# Tuning a nanobody against a Methanosarcina PIN domain

The target is a PIN domain-containing protein from Methanosarcina: MIIFDASSIIYLLREAYFPRAFEISKKQGYDLAITEHVYKELETNPETFNLLNSCKDFIVIHNVDKKCISRISKRYPWLHEGEISVLCACIDKEQSGENYKCIINEIAGQLSSGFGIKANGTIDLLLGGKE

The starting binder is this nanobody, numbered sequentially along its chain: QVKLQESGGGLVQPGESLTLSCAVSVRNSRILVMGWYRQAPGKQREMVASILNEVRIYYLDSVKGRFTVSRDNTKNTVKLQMNSLKPEDTAIYYCNALILYGGEVNDYWGQGTQVTVSS

The two are predicted to dock like this:
Amino acid sequence: MIIFDASSIIYLLREAYFPRAFEISKKQGYDLAITEHVYKELETNPETFNLLNSCKDFIVIHNVDKKCISRISKRYPWLHEGEISVLCACIDKEQSGENYKCIINEIAGQLSSGFGIKANGTIDLLLGGKE
Amino acid sequence: QVKLQESGGGLVQPGESLTLSCAVSVRNSRILVMGWYRQAPGKQREMVASILNEVRIYYLDSVKGRFTVSRDNTKNTVKLQMNSLKPEDTAIYYCNALILYGGEVNDYWGQGTQVTVSS
Repeated sequence: MIIFDASSIIYLLREAYFPRAFEISKKQGYDLAITEHVYKELETNPETFNLLNSCKDFIVIHNVDKKCISRISKRYPWLHEGEISVLCACIDKEQSGENYKCIINEIAGQLSSGFGIKANGTIDLLLGGKE
Repeated sequence: QVKLQESGGGLVQPGESLTLSCAVSVRNSRILVMGWYRQAPGKQREMVASILNEVRIYYLDSVKGRFTVSRDNTKNTVKLQMNSLKPEDTAIYYCNALILYGGEVNDYWGQGTQVTVSS
């Protein structure tokens, strides 16, 4: 499972790379996901919500343990709730033994490189944000 | 077994620079967040800098512009470049990491390194 924060998933949705990123990720055995907290964040902007709704059948919404959120937010009050929720979702996947990636606050160029996006808009999935 | 080892502390004069380094010794783990804390005598421990990745970094207000934190994920190392040091920066500096290890997430701490800026 590849788990995105808001800025990273918005980049894929706006740049029209999402259908290709989905195909590449599925070929490699990954589902694309956001947390329920990231979903709520995207809901506050009509443009991003419309983009998300156009692709919602291809994005998993991962529920996150409130105890994990509370623990990390107390310890790291400078982190945003969306970021903490992605960290907590990745902790859940590590504990389950499922393959996963965390993508948090990737700069557009770094995210494009991580997915192998080239000047012609071709996307090759590179496993960015890995261990 | 997780080990954090600080180095680079010492005694300096005001306006000088130090680089603190911390290496994390662990296998089959994920280091989620790294950072530096300090504790002066009679004061509470405070977060000086914390780093998630190269674009998500926290600095204590009193050190902004003087201190730079960086992280090397291939070496599991966090560094704190401390420039324009002041007597108020005198403290024991602790390396910290939030680590997912053995299916559990915990904070791990180094033993601390003394930084003394003469008055």

Every structure and binding effect here is computed; none is measured.

## 1. What does Leu52Phe do to binding?

It is predicted to impair binding severely. The binder's Leu52, in CDR2, rests against target Leu87 and Ile104. Phenylalanine keeps those neighbors and adds Trp78 and Leu79, but the binder's Arg30 lets go of target Tyr100. The bulkier ring may be accommodated at the expense of CDR1, so the starting design remains the reference.

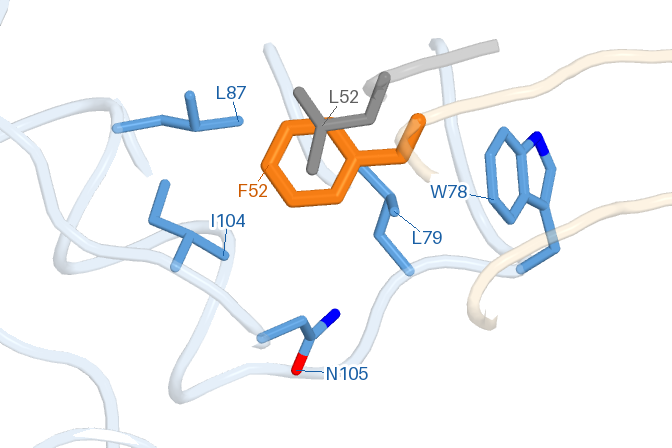
Leu52Phe near target Trp78, Leu79, Leu87 and Ile104, with the old side chain gray, the new one orange and target residues blue. Throughout, dashed lines are the polar contacts of just the one model drawn; only those that persist from model to model count as bonds in the text.

## 2. Do Leu52Ile and Leu100Gln disrupt association?

Yes, predicted association suffers badly, and no reliable binding arrangement emerges. The binder's Leu100, in CDR3, normally lies against target Ile91 and Glu94. Glutamine makes that spot polar, while isoleucine moves the branch at 52 nearer the backbone. Either could be responsible.

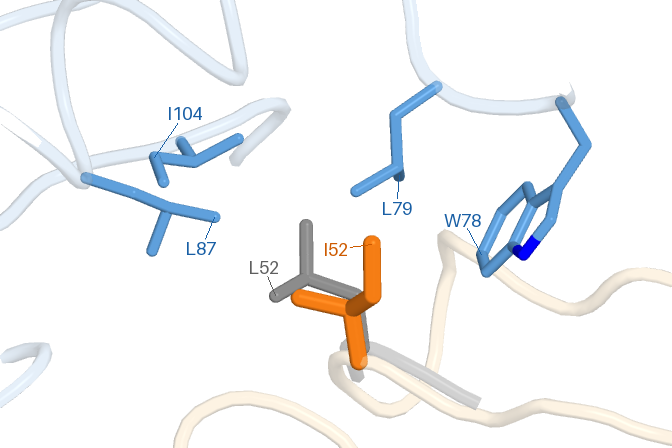
Leu52Ile, overlaid on the reference pose, near target Leu87 and Ile104.

## 3. Are Tyr58Phe and Asn96Arg an upgrade?

No, they are a steep predicted downgrade, leaving the binder's placement uncertain. In the reference, CDR2's Tyr58 leans on target Trp78, and CDR3's Asn96 hydrogen-bonds to target Arg75 and Tyr76. A long, positive arginine beside Arg75 looks unfavorable, though the missing hydroxyl at 58 could matter too.

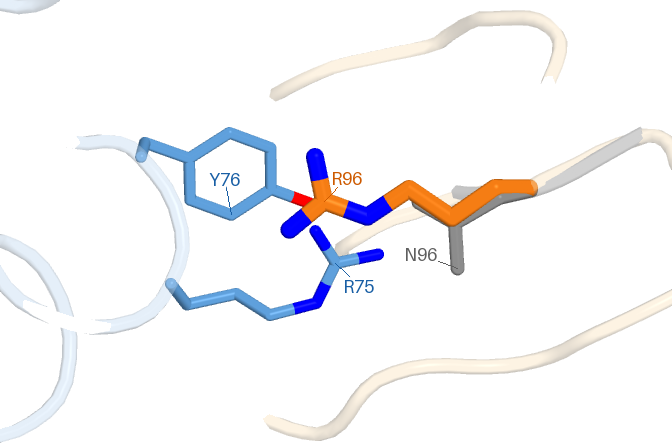
Asn96Arg, overlaid on the reference pose, near target Arg75 and Tyr76.

## 4. After Arg30Tyr and Leu100Ala, how well does the nanobody bind?

Better than before, the prediction says. CDR1's Arg30 gives up a salt bridge to target Glu131, but tyrosine hydrogen-bonds to the backbone of target Tyr100 and lies against that residue, Lys101, Gly129 and Lys130. The binder's Asn28 picks up Glu131 through a backbone hydrogen bond.

In CDR3, the smaller Ala100 leaves target Ile91 and stays against Glu94. The two effects cannot be separated, and both substitutions enter the new reference.

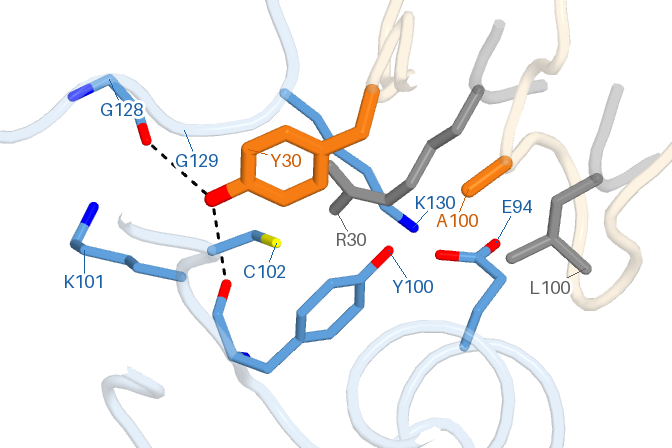
Arg30Tyr and Leu100Ala with target Glu94, Tyr100, Lys101, Gly129 and Lys130.

## 5. Could Glu54Asp cost the binder some grip?

No, the modelled grip stays about the same. CDR2's Glu54 touches target Ile107 and hydrogen-bonds to Gln110, whereas the shorter aspartate only grazes Ile107. That hydrogen bond seems dispensable, but with nothing gained, the reference keeps glutamate.

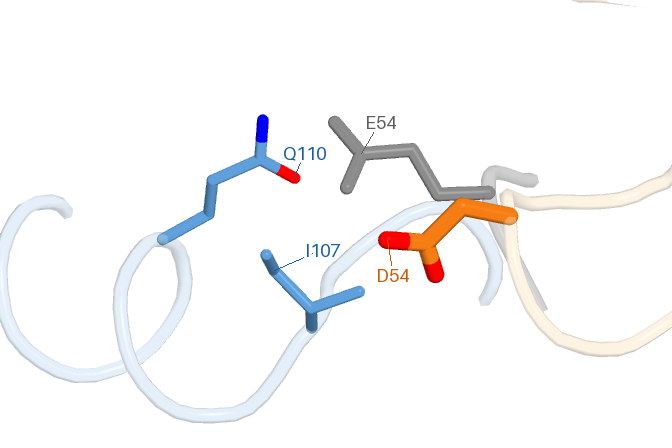
Glu54Asp beside target Ile107 and Gln110.

## 6. Does the Tyr58Glu variant bind more tightly or more loosely?

Far more loosely, by prediction. Glutamate still touches target Trp78, but the binder's Met47 and Ser50 lose their contacts with it. A charged carboxylate is probably a poor replacement for an aromatic ring against tryptophan.

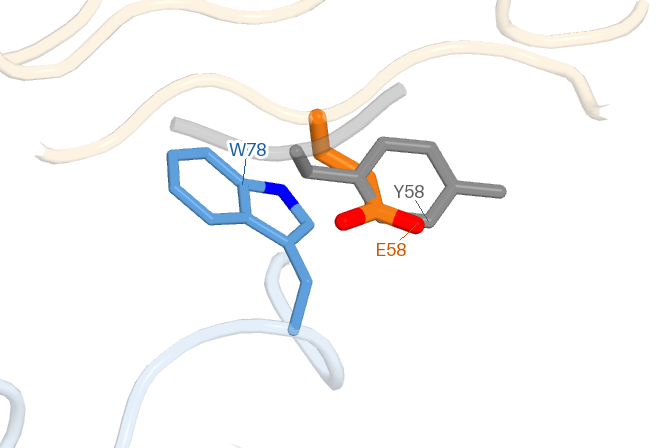
Tyr58Glu beside target Trp78.

## 7. What do Leu98Val and Glu104Tyr do to binding?

They greatly impair predicted binding, and the nanobody docks differently. CDR3's Leu98 sits against target Tyr76, while valine only brushes Arg75, Tyr76 and Leu111. Binder position 104 stays marginal, trading a faint touch on target Glu94 for one on Ser113. Shortening 98 is a plausible cause, though it is not tested alone here.

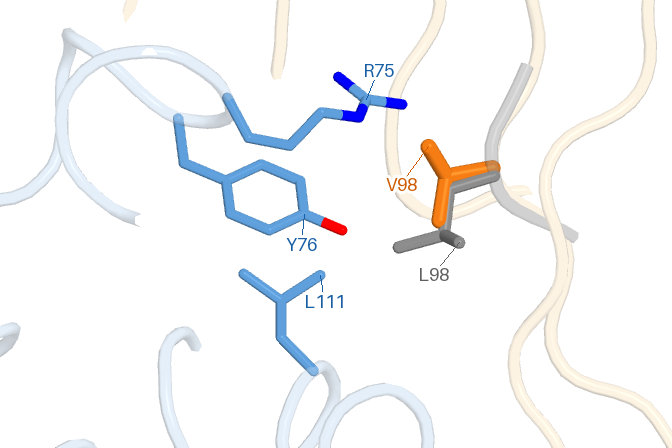
Leu98Val near target Arg75, Tyr76 and Leu111, with the old binder overlaid on the new pose.

## 8. Do Arg27Lys and Ser29Asn disrupt association?

Yes, predicted association weakens. Both original CDR1 residues merely skim the target's C-terminal tail. Lys27 sits more closely against target Glu131 and Asn29 grazes Gly129, but the binder's Asn28, between them, loses its backbone bond to Glu131. That bond also vanishes harmlessly in round 5, so the contacts leave this result unexplained.

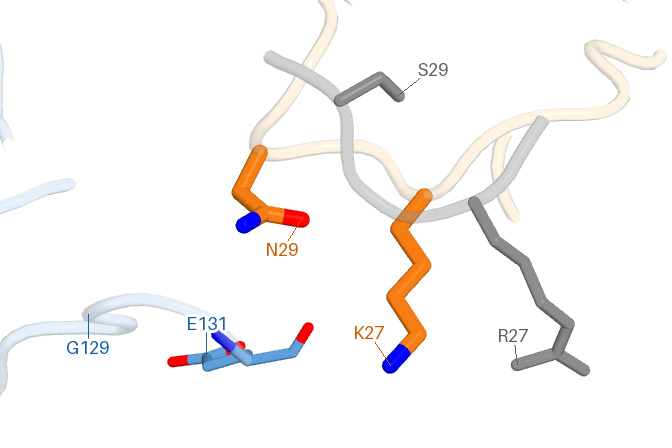
Arg27Lys and Ser29Asn near target Gly129 and Glu131, with the old binder overlaid on the new pose.

## 9. Is Ala100Lys an upgrade?

No, it is a large predicted downgrade, with no dependable docking. The binder's Ala100 touches target Glu94, so lysine might seem a natural salt-bridge partner. However, both residues accepted here, leucine and alanine, are nonpolar, suggesting that a long, charged chain fits poorly.

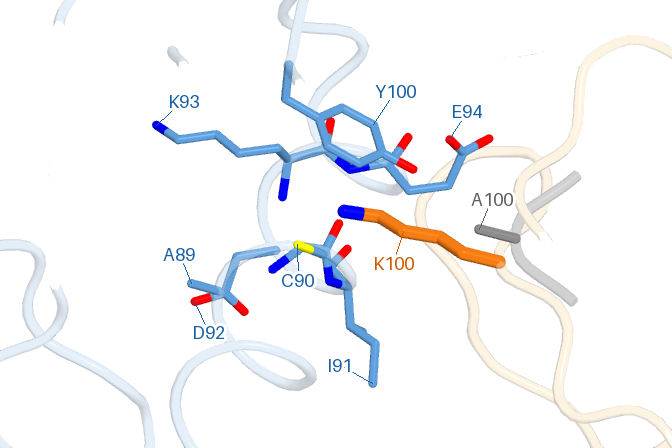
Ala100Lys, overlaid on the reference pose, near target Ile91, Lys93 and Glu94.

## 10. After Leu98Ala, how well does the nanobody bind?

Probably much less well. Alanine still touches target Tyr76, but the binder shifts, losing hydrogen bonds from its Asn28 to target Glu131 and from its Ser50 to target Trp78. As with valine, the side chain may be too small to hold the interface in position.

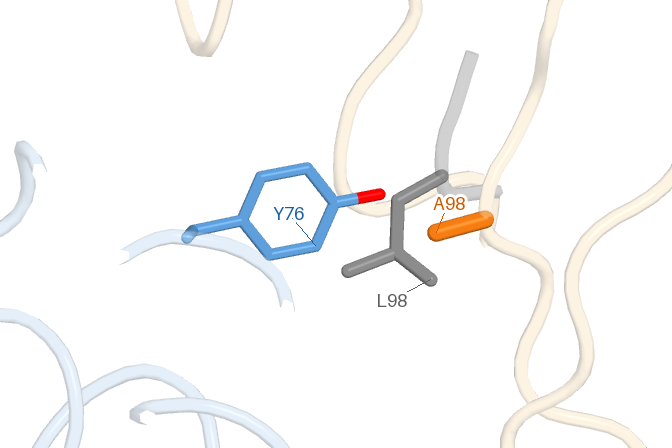
Leu98Ala beside target Tyr76.

## 11. Could Leu98Phe cost the binder some grip?

No, the predicted grip tightens. Where leucine reaches only target Tyr76, phenylalanine also meets Ile72 and Ile91, and the binder's Leu32 gains a backbone hydrogen bond to target Asn105. The ring appears to fill a hydrophobic hollow, consistent with the losses seen for smaller residues. Phe98 joins the reference.

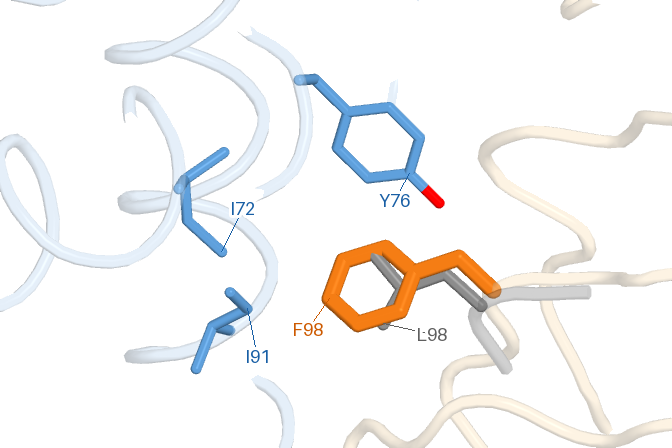
Leu98Phe among target Ile72, Tyr76 and Ile91.

## 12. Does the Tyr30Arg variant bind more tightly or more loosely?

Much more loosely in the prediction, which finds no convincing placement. Restoring arginine removes the ring lying along target Tyr100, Lys101 and Gly128 to Lys130. Arginine serves in the starting design, but alongside Ala100 and Phe98 the binder seems to depend on tyrosine.

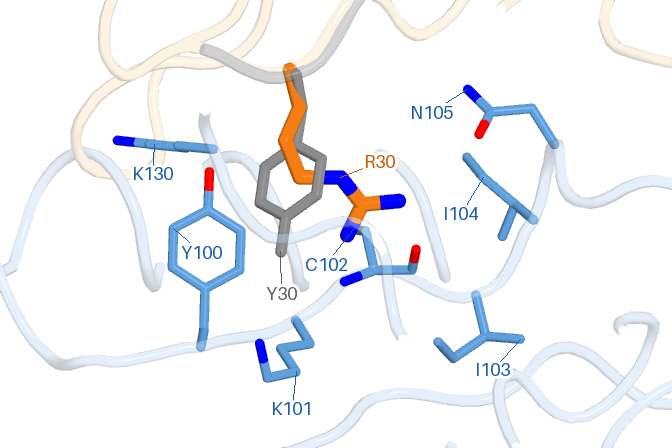
Tyr30Arg, overlaid on the reference pose, near target Tyr100, Lys101 and Lys130.

## 13. What do Glu54Asp and Gly103His do to binding?

They enhance predicted binding. Asp54 keeps glutamate's contact with target Ile107 and adds hydrogen bonds to the backbone of Glu106 and Ala108. In CDR3, His103 retains glycine's backbone bond to target Glu94 and also bonds to that residue's backbone.

Aspartate alone is neutral in round 5, on an earlier reference, so the gain could come from histidine or from the combination. Both are carried forward.

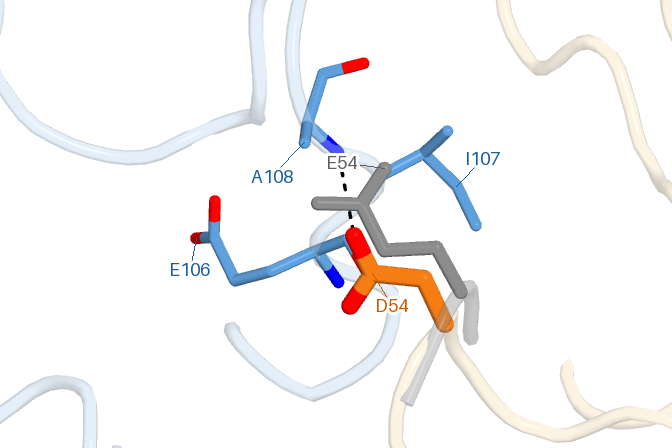
Glu54Asp beside target Glu106, Ile107 and Ala108.

## 14. Does Tyr30Trp disrupt association?

Yes, predicted association declines. The binder's Tyr30 now hydrogen-bonds to the backbone of target Tyr100 and Cys102. Tryptophan still rests on Cys102, Gly129 and Lys130, but loses those bonds and the contacts with Tyr100 and Lys101. The site apparently prefers tyrosine's shape and hydroxyl to a larger ring.

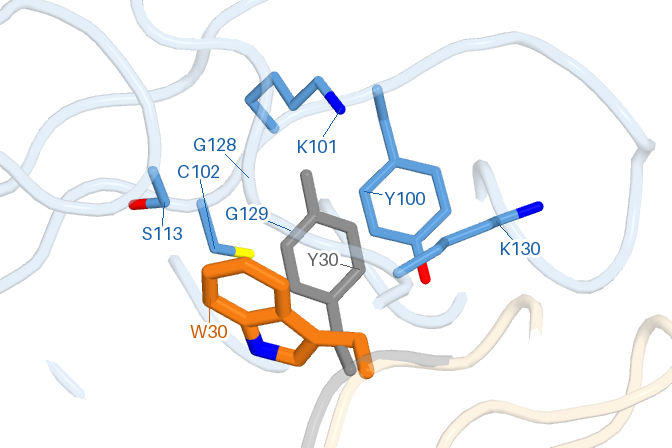
Tyr30Trp near target Tyr100, Lys101, Cys102, Gly129 and Lys130.

## 15. Are Leu52Val and Arg56Ala an upgrade?

No, the predicted downgrade is severe, and the docking becomes unreliable. The binder's Leu52 nestles among target Trp78, Leu79, Glu83 and Ile104, while its Arg56 forms a salt bridge with Glu83 and a hydrogen bond to His80. Shrinking both probably hollows out the CDR2 contact, though the blame cannot be divided.

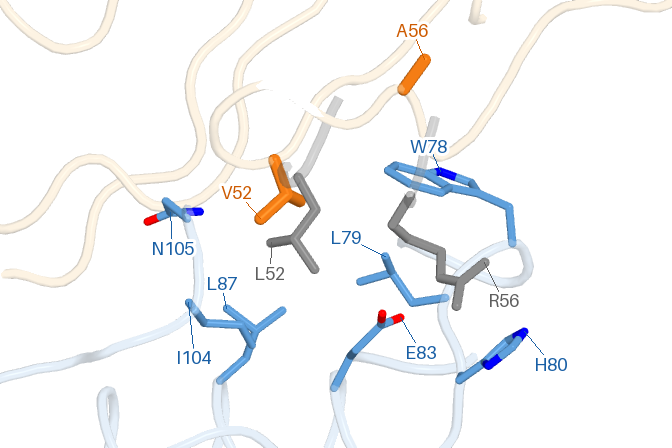
Leu52Val and Arg56Ala, overlaid on the reference pose, near target Trp78, His80, Glu83 and Ile104.

## 16. After Tyr58His and His103Tyr, how well does the nanobody bind?

Probably far less well, and from a shifted position. His58 still touches target Trp78, but with a smaller, more polar ring. The binder's Tyr103 leans on target Gln95 and forfeits histidine's hydrogen bonds to Glu94, while its Tyr30 loses the bond to target Tyr100. Either substitution could drive the shift.

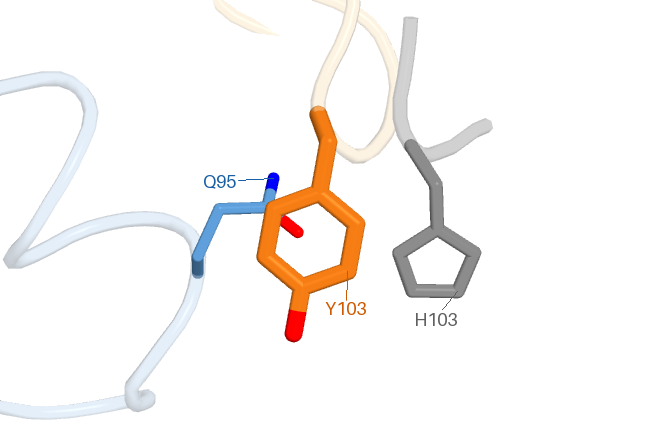
His103Tyr near target Gln95, with the old binder overlaid on the new pose.

## 17. Could Ser50Leu cost the binder some grip?

Yes, the predicted grip loosens sharply, and no trustworthy arrangement remains. CDR2's little Ser50 sits directly against target Trp78. Leucine is a good partner for tryptophan in principle, but here it probably crowds the space that the ring needs.

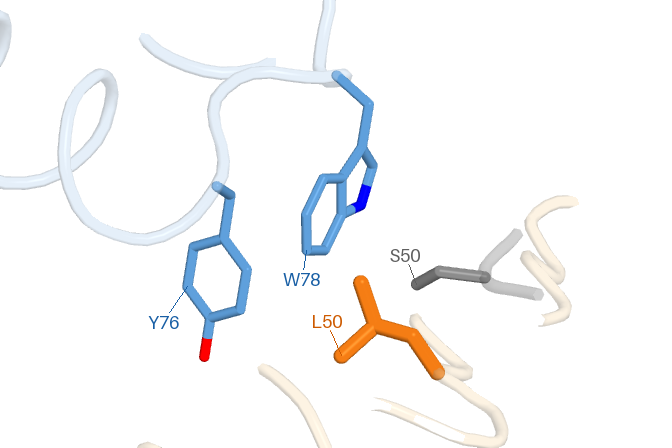
Ser50Leu near target Tyr76 and Trp78.

## 18. Does the Ser29Thr and Val33Asp variant bind more tightly or more loosely?

Far more loosely, the prediction says, with no well-defined docking. In CDR1, Ser29 hardly meets the target, but Val33 presses against target Tyr76 and Trp78. Burying a charge among those rings is the likelier problem, although threonine cannot be ruled out.

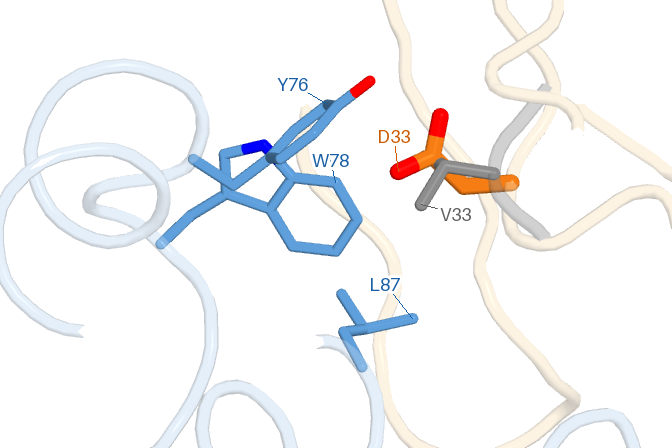
Val33Asp, overlaid on the reference pose, near target Tyr76, Trp78 and Leu87.

## What this target wants from a binder

The best design is the reference from round 13, carrying Arg30Tyr, Glu54Asp, Leu98Phe, Leu100Ala and Gly103His. It has a confidently modelled interface and is predicted to bind far better than the start.

Its sequence is: QVKLQESGGGLVQPGESLTLSCAVSVRNSYILVMGWYRQAPGKQREMVASILNDVRIYYLDSVKGRFTVSRDNTKNTVKLQMNSLKPEDTAIYYCNAFIAYGHEVNDYWGQGTQVTVSS

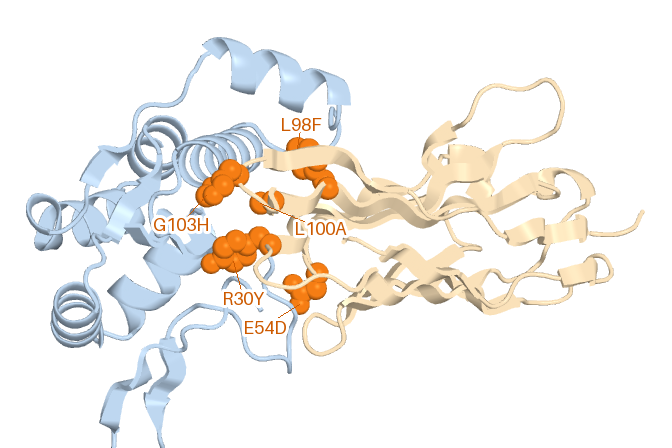
The final complex, with the target pale blue, the binder pale orange and side chains that differ from the start shown as orange spheres.

The predictions favor a close, largely nonpolar fit around target Tyr76 and Trp78. Binder position 98 does best with phenylalanine, which spans target Ile72, Tyr76 and Ile91. Trp78 is cradled by the binder's Val33, Met47, a small Ser50, a medium-sized Leu52 and an aromatic Tyr58.

Around that core, they favor specific polar partners. The binder's Tyr30 bonds to the target strand at Tyr100 and Cys102, its Arg56 pairs with target Glu83, and its Asn96 and Asp107 hold target Arg75. Asp54 and His103, supported only as a pair, engage the target backbone, and a small Ala100 sits against target Glu94.

The predictions argue against extra bulk at binder positions 50 and 52, a smaller residue at 98, arginine or tryptophan in place of Tyr30, and charges such as Glu58 or Lys100. Asp33 and Arg96 also look risky, though neither is tested alone.